# Tuning a minibinder against an Akkermansia flavodoxin-like domain

Our starting design is a 64-residue minibinder with three helices, and it has no well-defined seat on its target, a flavodoxin-like domain-containing protein from Akkermansia. Nothing here is measured at the bench: structures and binding effects alike are computed.

Target sequence, possibly one domain of the protein: MEITIIYGTETGNSESLAQDARAKLTKLGHQAKVVDMEGMTVEQLKNAGTLLVITSTWGDGEPPTNAEALHQELKDSSEDLSEVSYAVFALGDEFYENFCQAGKDFDSFLECLKAQRLLPVVLSNGDHDDTFPEWVDAIAEKLS

Starting binder: SIREEKRKIAEILKEELLKFLKKNKHLGKENPLIQKTKNIYYKKMSKLMDEADLYKIIKIANQF

The predicted pose of the binder on its target:
């Protein structure tokens, strides 16, 4: 019902996908919003309802610039997110040594804070144009 | 920023790769020189840019 979509991006790829997901989920009757990870805090995540995380990874396994603060805060946090349901979609390519590391980190951190995983993390491999629409459909099915 | 400077270098490498692929299109996609050159450039660029941006370059390069 209430869906918060957060994105980690360097050049806009994850943001574009987040807006596509919002448009589709809104047409299905959900209250979906897209939020830049910049300035997002773990305290704010406690009220996310359903949290969708869409992120890429920089070359050395680091989160995108706009996701650095939240990534660090989640890693260090002891907050209880047990009322939050989540799913993670990572934009990646297996050519990278640190394939989808930021997405893997977010999935692991949210699990450690007791958030309820809706779907296994999706580690796209040079195919997010094909796999992302399927992920959004799977989310919509889980919420129906 | 350091990431901005790295991205500028990656853009130069992209342009070099695409110029090479265009010049050598007649060799075919499966030619060992084509494949080896792609991998060398992808490895260099992967240290300089986000995974989602390299994906776009690989997609373009695979059209040659």
């Amino acid at each position: 019902m209430e869906i918060t979509i957060i994105y980690g991006t360097e050049t806009g790829n994850s943001e574009s996908l987040a807006q596509d997901a919002r448009a589709k989920l809104t047409k299905l009757g959900h209250q979906a919003k897209v939020v830049d990870m910049e300035g997002m805090t773990v305290e704010q995540l406690k009220n996310a309802g359903t949290l969708l995380v869409i992120t890429s990874t920089w070359g050395d396994g680091e989160p995108p610039t706009n996701a650095e603060a939240l990534h660090q805060e989640l890693k260090d946090s002891s907050e209880d997110l047990s009322e939050v349901s989540y799913a993670v979609f990572a934009l990646g390519d297996e050519f990278y040594e640190n394939f989808c590391q930021a997405g893997k980190d977010f999935d692991s951190f949210l699990e450690c804070l007791k958030a309820q995983r809706l779907l296994p993390v999706v580690l796209s491999n040079g195919d997010h144009d094909d796999t992302f629409p399927e992920w959004v459909d799977a989310i919509a099915e889980k919420l129906s | 920023s350091i990431r901005e400077e790295k991205r500028k270098i990656a853009e130069i490498l992209k342009e070099e790769l695409l110029k090479f692929l265009k010049k050598n299109k007649h060799l075919g996609k499966e030619n060992p020189l084509i494949q080896k050159t792609k991998n060398i450039y992808y490895k260099k660029m992967s240290k300089l840019m986000d995974e989602a941006d390299l994906y776009k370059i690989i997609k373009i390069a695979n059209q040659f």

Each candidate makes one or more swaps in the binder and is compared with the parent sequence, the best design up to that point.

## K6Q and D50E

What comes of K6Q in the first helix and D50E in the loop before the third? Predicted binding is improved, and the binder settles into a defined pose. Q6 rests against the target's W58. E50 lies against the target's E10, S56 and W58, hydrogen bonding to T11, N13, S56 and the backbone of E10. Such polar groups are natural partners for a carboxylate, though neither swap can be credited alone. Both enter the parent sequence.

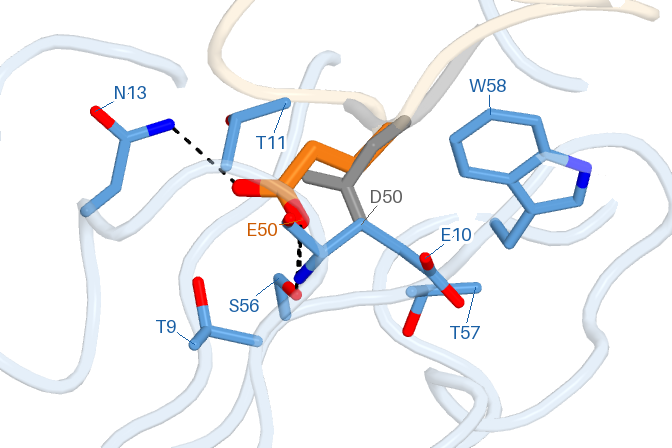
D50E beside target T11, N13, S56 and W58, with the old side chain gray, the new one orange and target residues blue. Each close-up shows one of several predicted models, with close polar atoms joined by dashes; some don't hold up in repeat predictions, and the text doesn't count them.

## L54F

How does L54F, in the third helix, fare? It outperforms the parent sequence in silico and is kept. Leucine already touches the target's F95 and Y96, and phenylalanine has the same partners. Its broad ring probably fits this aromatic patch better, even though the binder's M49 loses a backbone hydrogen bond to Y96.

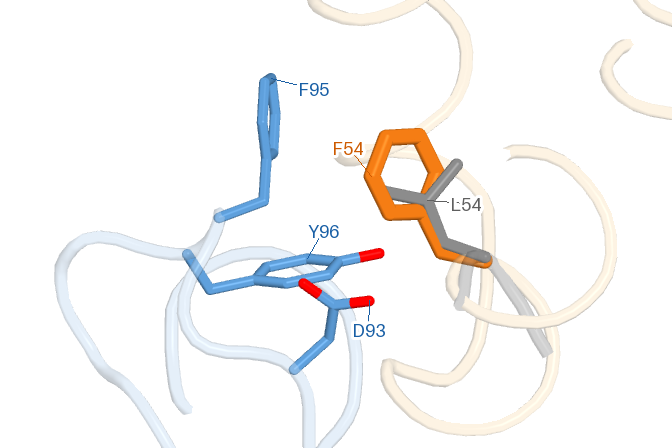
L54F beside target D93, F95 and Y96.

## K43G and L48A

What happens with K43G in the second helix and L48A in the following loop? Predicted binding is sharply reduced, with no reliable pose, so both are dropped. K43 only grazes the target's F95, and L48 its W58, which hardly explains the loss. Glycine may weaken the helix, or the shorter side chains may leave the loop poorly supported.

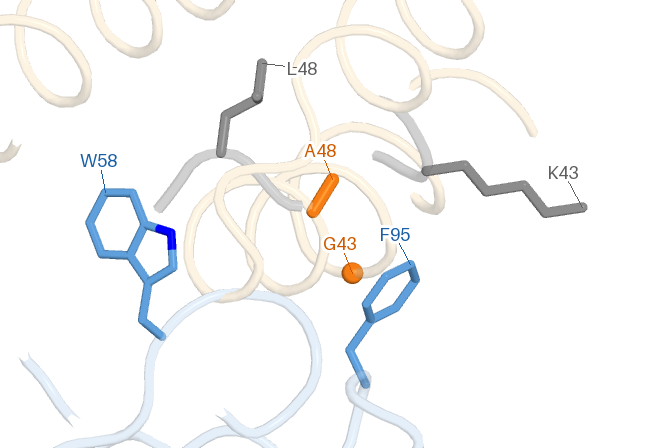
K43G and L48A, laid onto the earlier design's pose, near target W58 and F95.

## M49F and D53N

And M49F in the loop, with D53N in the third helix? This candidate underperforms badly in silico and has no settled pose. In the parent sequence, M49 makes a backbone-to-backbone hydrogen bond with the target's G59, while D53 hydrogen bonds to T11 and N13. Asparagine trades an acceptor oxygen for a donor and loses the charge, and a rigid ring could disturb the loop. Either might be responsible, and neither is kept.

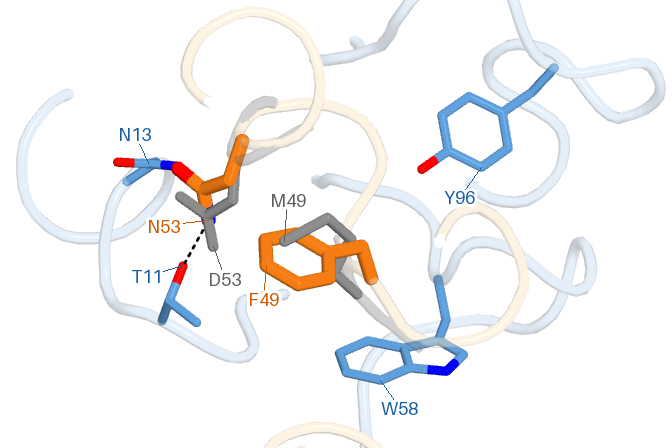
M49F and D53N near target T11, N13, W58 and Y96.

## R3D and Q6L

What do R3D and Q6L do in the first helix? They greatly reduce predicted binding and are discarded. R3 forms salt bridges with the target's E10, E62 and E68, leans on W58 and hydrogen bonds to the backbone of P63. D3 finds a hydrogen bond to T65 but puts a negative charge near E10, a likely source of repulsion.

L6 also gives up the contact Q6 has with W58, as do the binder's R7 and E50. E50 picks up the target's T9 but loses its bond to N13.

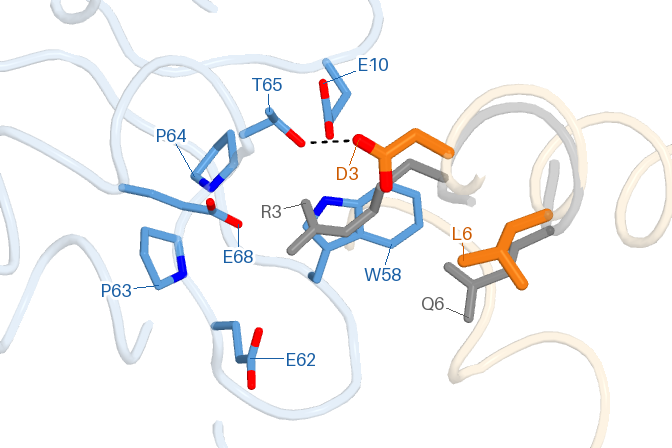
R3D and Q6L near target E10, W58, E62, T65 and E68.

## E51L and I58R

How does the third helix take E51L and I58R? Predicted binding falls steeply, and the parent sequence stays. E51 nestles among the target's T57, G92, Y96 and F99, with its side chain hydrogen bonding to the backbone of D93 and C100. Leucine keeps the backbone-to-backbone bond with T57 and touches G59, G92 and Y96, but cannot make those side-chain bonds.

I58 just brushes the target's D93, whereas R58 forms a salt bridge with it and contacts F95. The binder's Q6 and Y55 gain hydrogen bonds too. These gains plausibly fail to repay the loss of a carboxylate held by backbone NH groups.

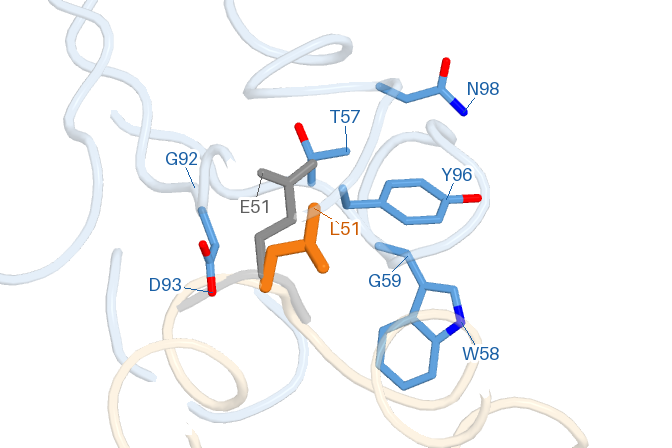
E51L among target T57, G59, G92, D93 and Y96.

## R3E and K47F

What about R3E in the first helix and K47F in the loop? The pair performs far worse in silico, leaves the pose unresolved and is set aside. K47 only skims the target's W58, G59 and D60, while R3 is engaged with E10, E62 and E68. As with aspartate, an acid facing this acidic cluster is the likelier problem, although K47F may contribute.

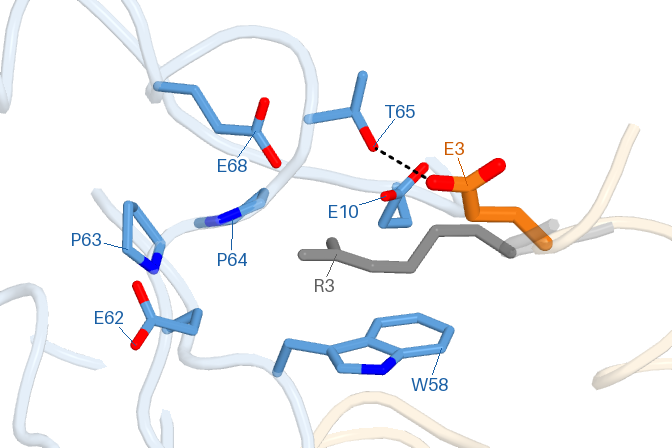
R3E near target E10, W58, E62 and E68.

## E50K

What does E50K do by itself in the loop? Predicted binding is heavily reduced, and the model can no longer place the binder reliably. E50 hydrogen bonds to the target's T11, N13 and S56 and to the backbone of E10 and T11. Lysine cannot accept hydrogen bonds with its side chain, which suggests that this site prefers an acid. E50 stays.

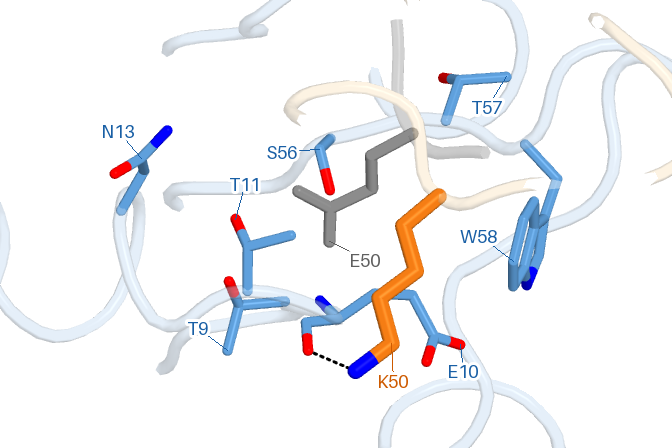
E50K near target E10, T11, N13, S56 and W58.

## R7I, E51F and A52I

Where do R7I in the first helix and E51F and A52I in the third lead? To much weaker predicted binding and no dependable pose, so none is retained. R7 lies against the target's T11 and W58, and A52 against N13 and L91. Phenylalanine cannot reproduce the side-chain hydrogen bonds of E51, and isoleucine may crowd the space alanine occupies. The effects cannot be separated.

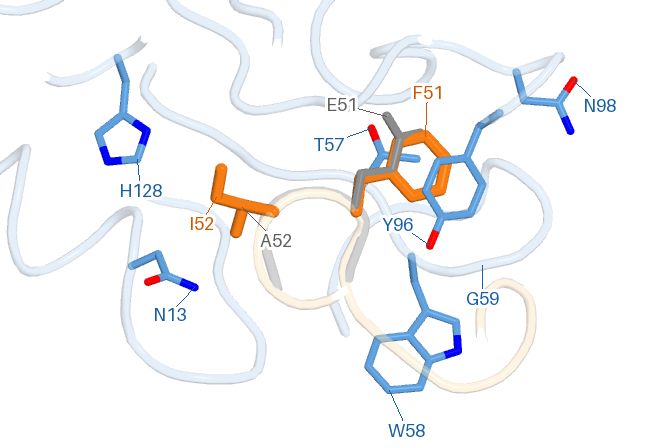
E51F and A52I near target N13, T57, G59 and Y96.

## E50D and Y55S

What follows from E50D in the loop and Y55S in the third helix? The candidate outperforms in silico and becomes the parent sequence. Position 50 returns to its original aspartate, which keeps the hydrogen bond to the target's S56 and the contact with W58, but lets go of E10, T11 and N13. The longer reach of glutamate is evidently dispensable here.

Y55 sits against the target's D93 and G126. The smaller S55 hydrogen bonds to D93, and the binder's K59 gains a bond to the backbone of G126. Removing the ring may let the helix settle better, though the two swaps share the result.

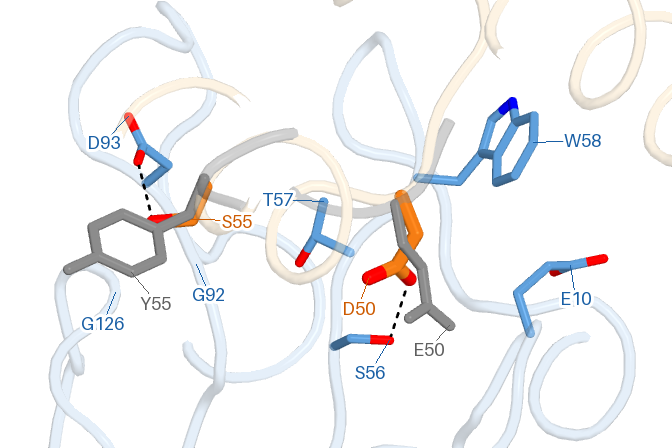
E50D and Y55S near target S56, W58, D93 and G126.

## R3K, M49D and K59Y

How do R3K, M49D and K59Y, spanning the first helix, loop and third helix, work together? Predicted binding drops a long way, the pose becomes uncertain, and all are dropped. Lysine keeps the charge of R3 but lacks the broad guanidinium group that engages the target's E10, E62, E68 and W58. M49D adds charge where the binder's backbone bonds to G59 and Y96, and K59Y removes the amine that reaches G126. Any of these could matter.

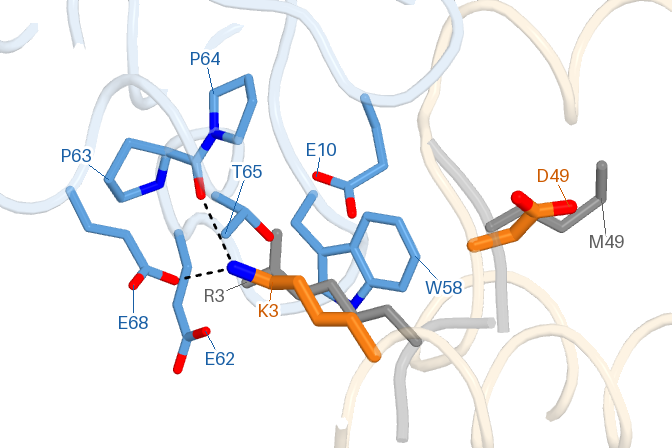
R3K and M49D, with target E10, W58, E62 and E68.

## A52S

What does the added hydroxyl of A52S do in the third helix? Predicted binding is strongly reduced, so alanine stays. A52 touches the target's L91, while serine loses that contact and hydrogen bonds to N13. The new bond may not repay the cost of taking a hydroxyl out of water, and serine is also less favorable in helices. A small nonpolar group seems to fit best.

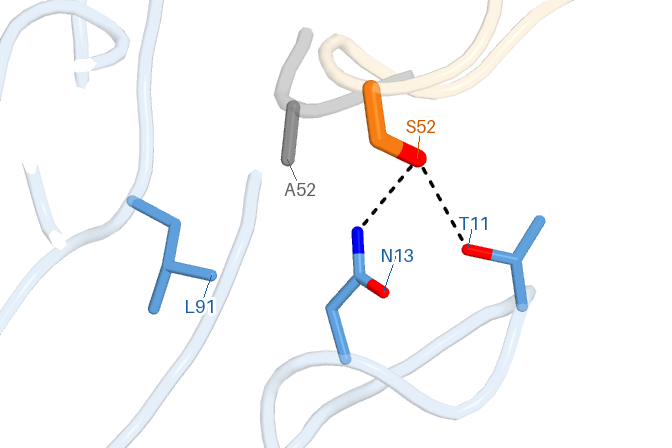
A52S beside target T11, N13 and L91.

## Y42F and K56D

What is the effect of Y42F in the second helix with K56D in the third? The candidate underperforms in silico and is not adopted. Both rings at position 42 contact the target's F95. K56 hydrogen bonds to N13, whereas D56 finds no lasting partner, and the binder's R7 slips off W58. K56D is the more visible loss, but the missing tyrosine hydroxyl may count too.

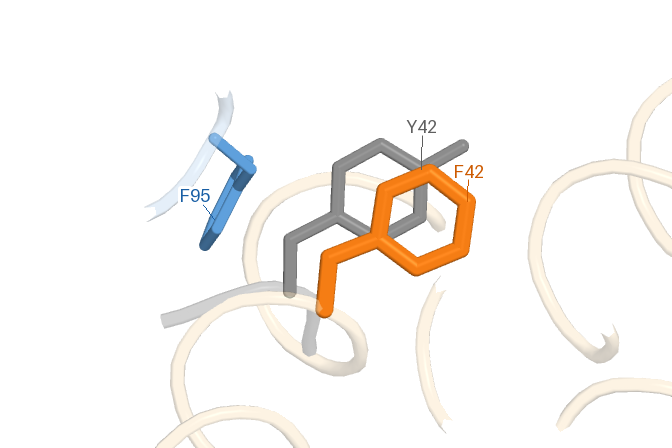
Y42F beside target F95.

## S46Y, L48F and I58V

How about S46Y in the second helix, L48F in the loop and I58V in the third helix? Predicted binding is improved, and all three join the parent sequence. Like serine, Y46 touches the target's F95 and Y96 and bonds to Y96 through its backbone, but it offers those rings more surface.

F48 only grazes W58, as leucine does, and V58 loses the faint contacts of isoleucine with D93 and F95. The binder's K47 gains a salt bridge with the target's D60, while Q6 leaves W58. The tyrosine and the salt bridge are plausible contributors, but neither is isolated.

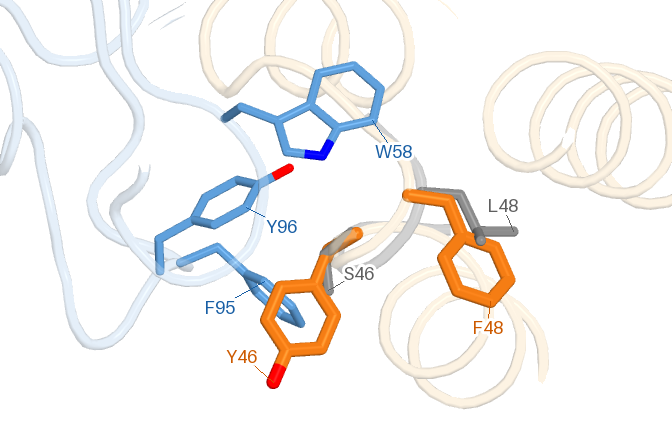
S46Y and L48F near target W58, F95 and Y96.

## Y46S, A52G and S55Y

What if Y46S and S55Y restore the starting residues, and A52G comes with them? Predicted binding is reduced, and the parent sequence stands. S46 keeps the same target partners with less surface. G52 has only a light touch on L91 and its neighbors, and Y55 trades the D93 hydrogen bond for contacts with G126 and H128.

The binder's R3 and Q6 gain contacts, but the K47 salt bridge and the K56 hydrogen bond disappear. The decline may be spread over several sites.

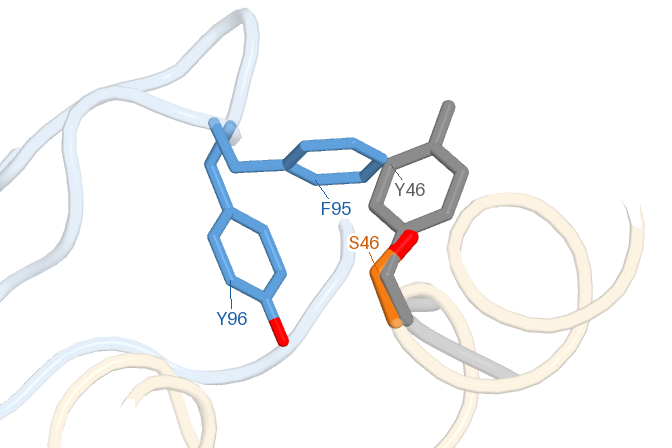
Y46S beside target F95 and Y96.

## E51K, F54L and S55Y

How do E51K, F54L and S55Y play out in the third helix? They underperform by a wide margin in silico and are discarded. K51 keeps the backbone bond to the target's T57 and finds the backbone of G59, but loses the bonds to D93 and C100. L54 retains Y96 while losing D93 and F95, and Y55 touches D93 and G126 without serine's hydrogen bond.

Despite some new contacts elsewhere, the binder's Y42 and Y46 also leave F95, and R3 loses its salt bridge to E62. Both the polar anchoring and the aromatic packing appear to suffer.

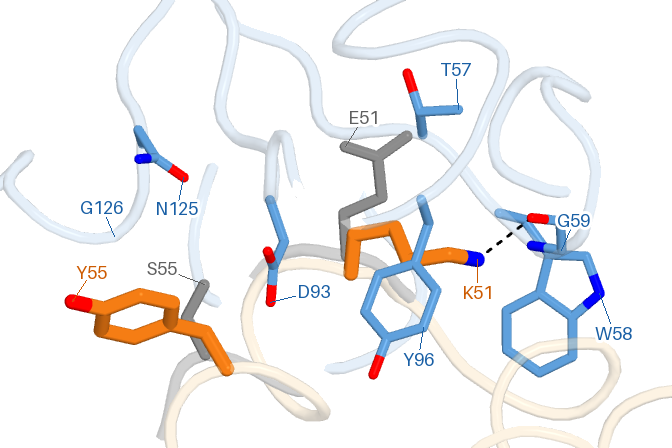
E51K and S55Y near target T57, G59, D93, Y96 and G126.

## Y42I

What does Y42I do alone in the second helix? It lowers predicted binding, so tyrosine stays. Both side chains touch the target's F95, and the contacts do not explain the difference. Tyrosine's shape or its hydroxyl may suit the site better.

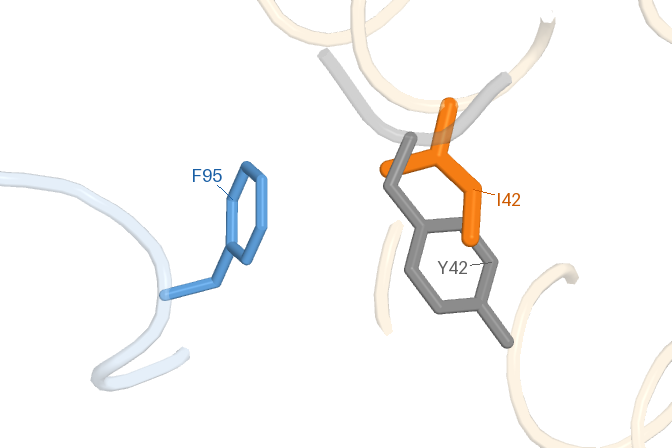
Y42I beside target F95.

## What this target wants from a binder

The best design is the candidate that introduces S46Y, L48F and I58V, and it also carries K6Q, L54F and Y55S. It far outperforms the starting design in silico, with a confidently predicted interface.

Final binder: SIREEQRKIAEILKEELLKFLKKNKHLGKENPLIQKTKNIYYKKMYKFMDEADFSKIVKIANQF

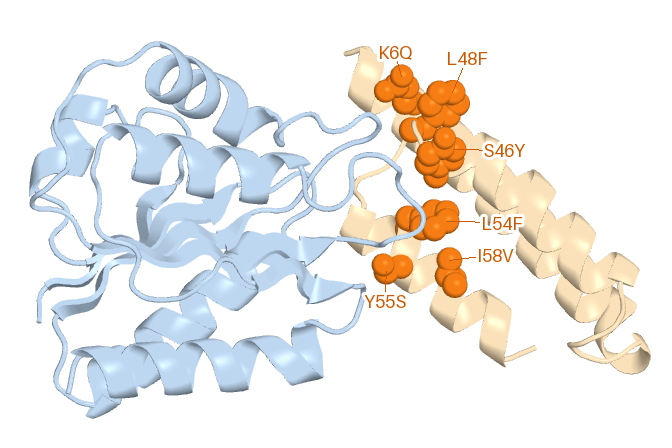
The final complex, with the target pale blue, the binder pale orange and side chains that differ from the start as orange spheres.

The predictions favor basic residues facing the target's acids: binder R3 against E10, E62 and E68, R7 against E10, and K47 against D60. Both arginines also lean on the target's W58.

At the center, they favor acidic side chains that accept hydrogen bonds. Binder D50 meets the target's S56, E51 the backbone of D93 and C100, and D53 both T11 and N13. Backbone bonds from binder M49 and E51 to target G59 and T57 accompany them.

Against the target's F95 and Y96, the predictions favor aromatics: binder F54 and Y46, with Y42 on F95. Along the third helix, they favor a small nonpolar A52 against L91, and hydrogen bond donors in S55, K56 and K59, facing the target's D93, N13 and G126 respectively.

Single swaps argue against lysine at binder position 50, serine at 52 and isoleucine at 42, and for phenylalanine over leucine at 54. Combined swaps suggest, less directly, keeping acids away from position 3 and leaving E51 and D53 in place. An added hydrogen bond or salt bridge does not by itself ensure better predicted binding, especially when an existing contact is given up.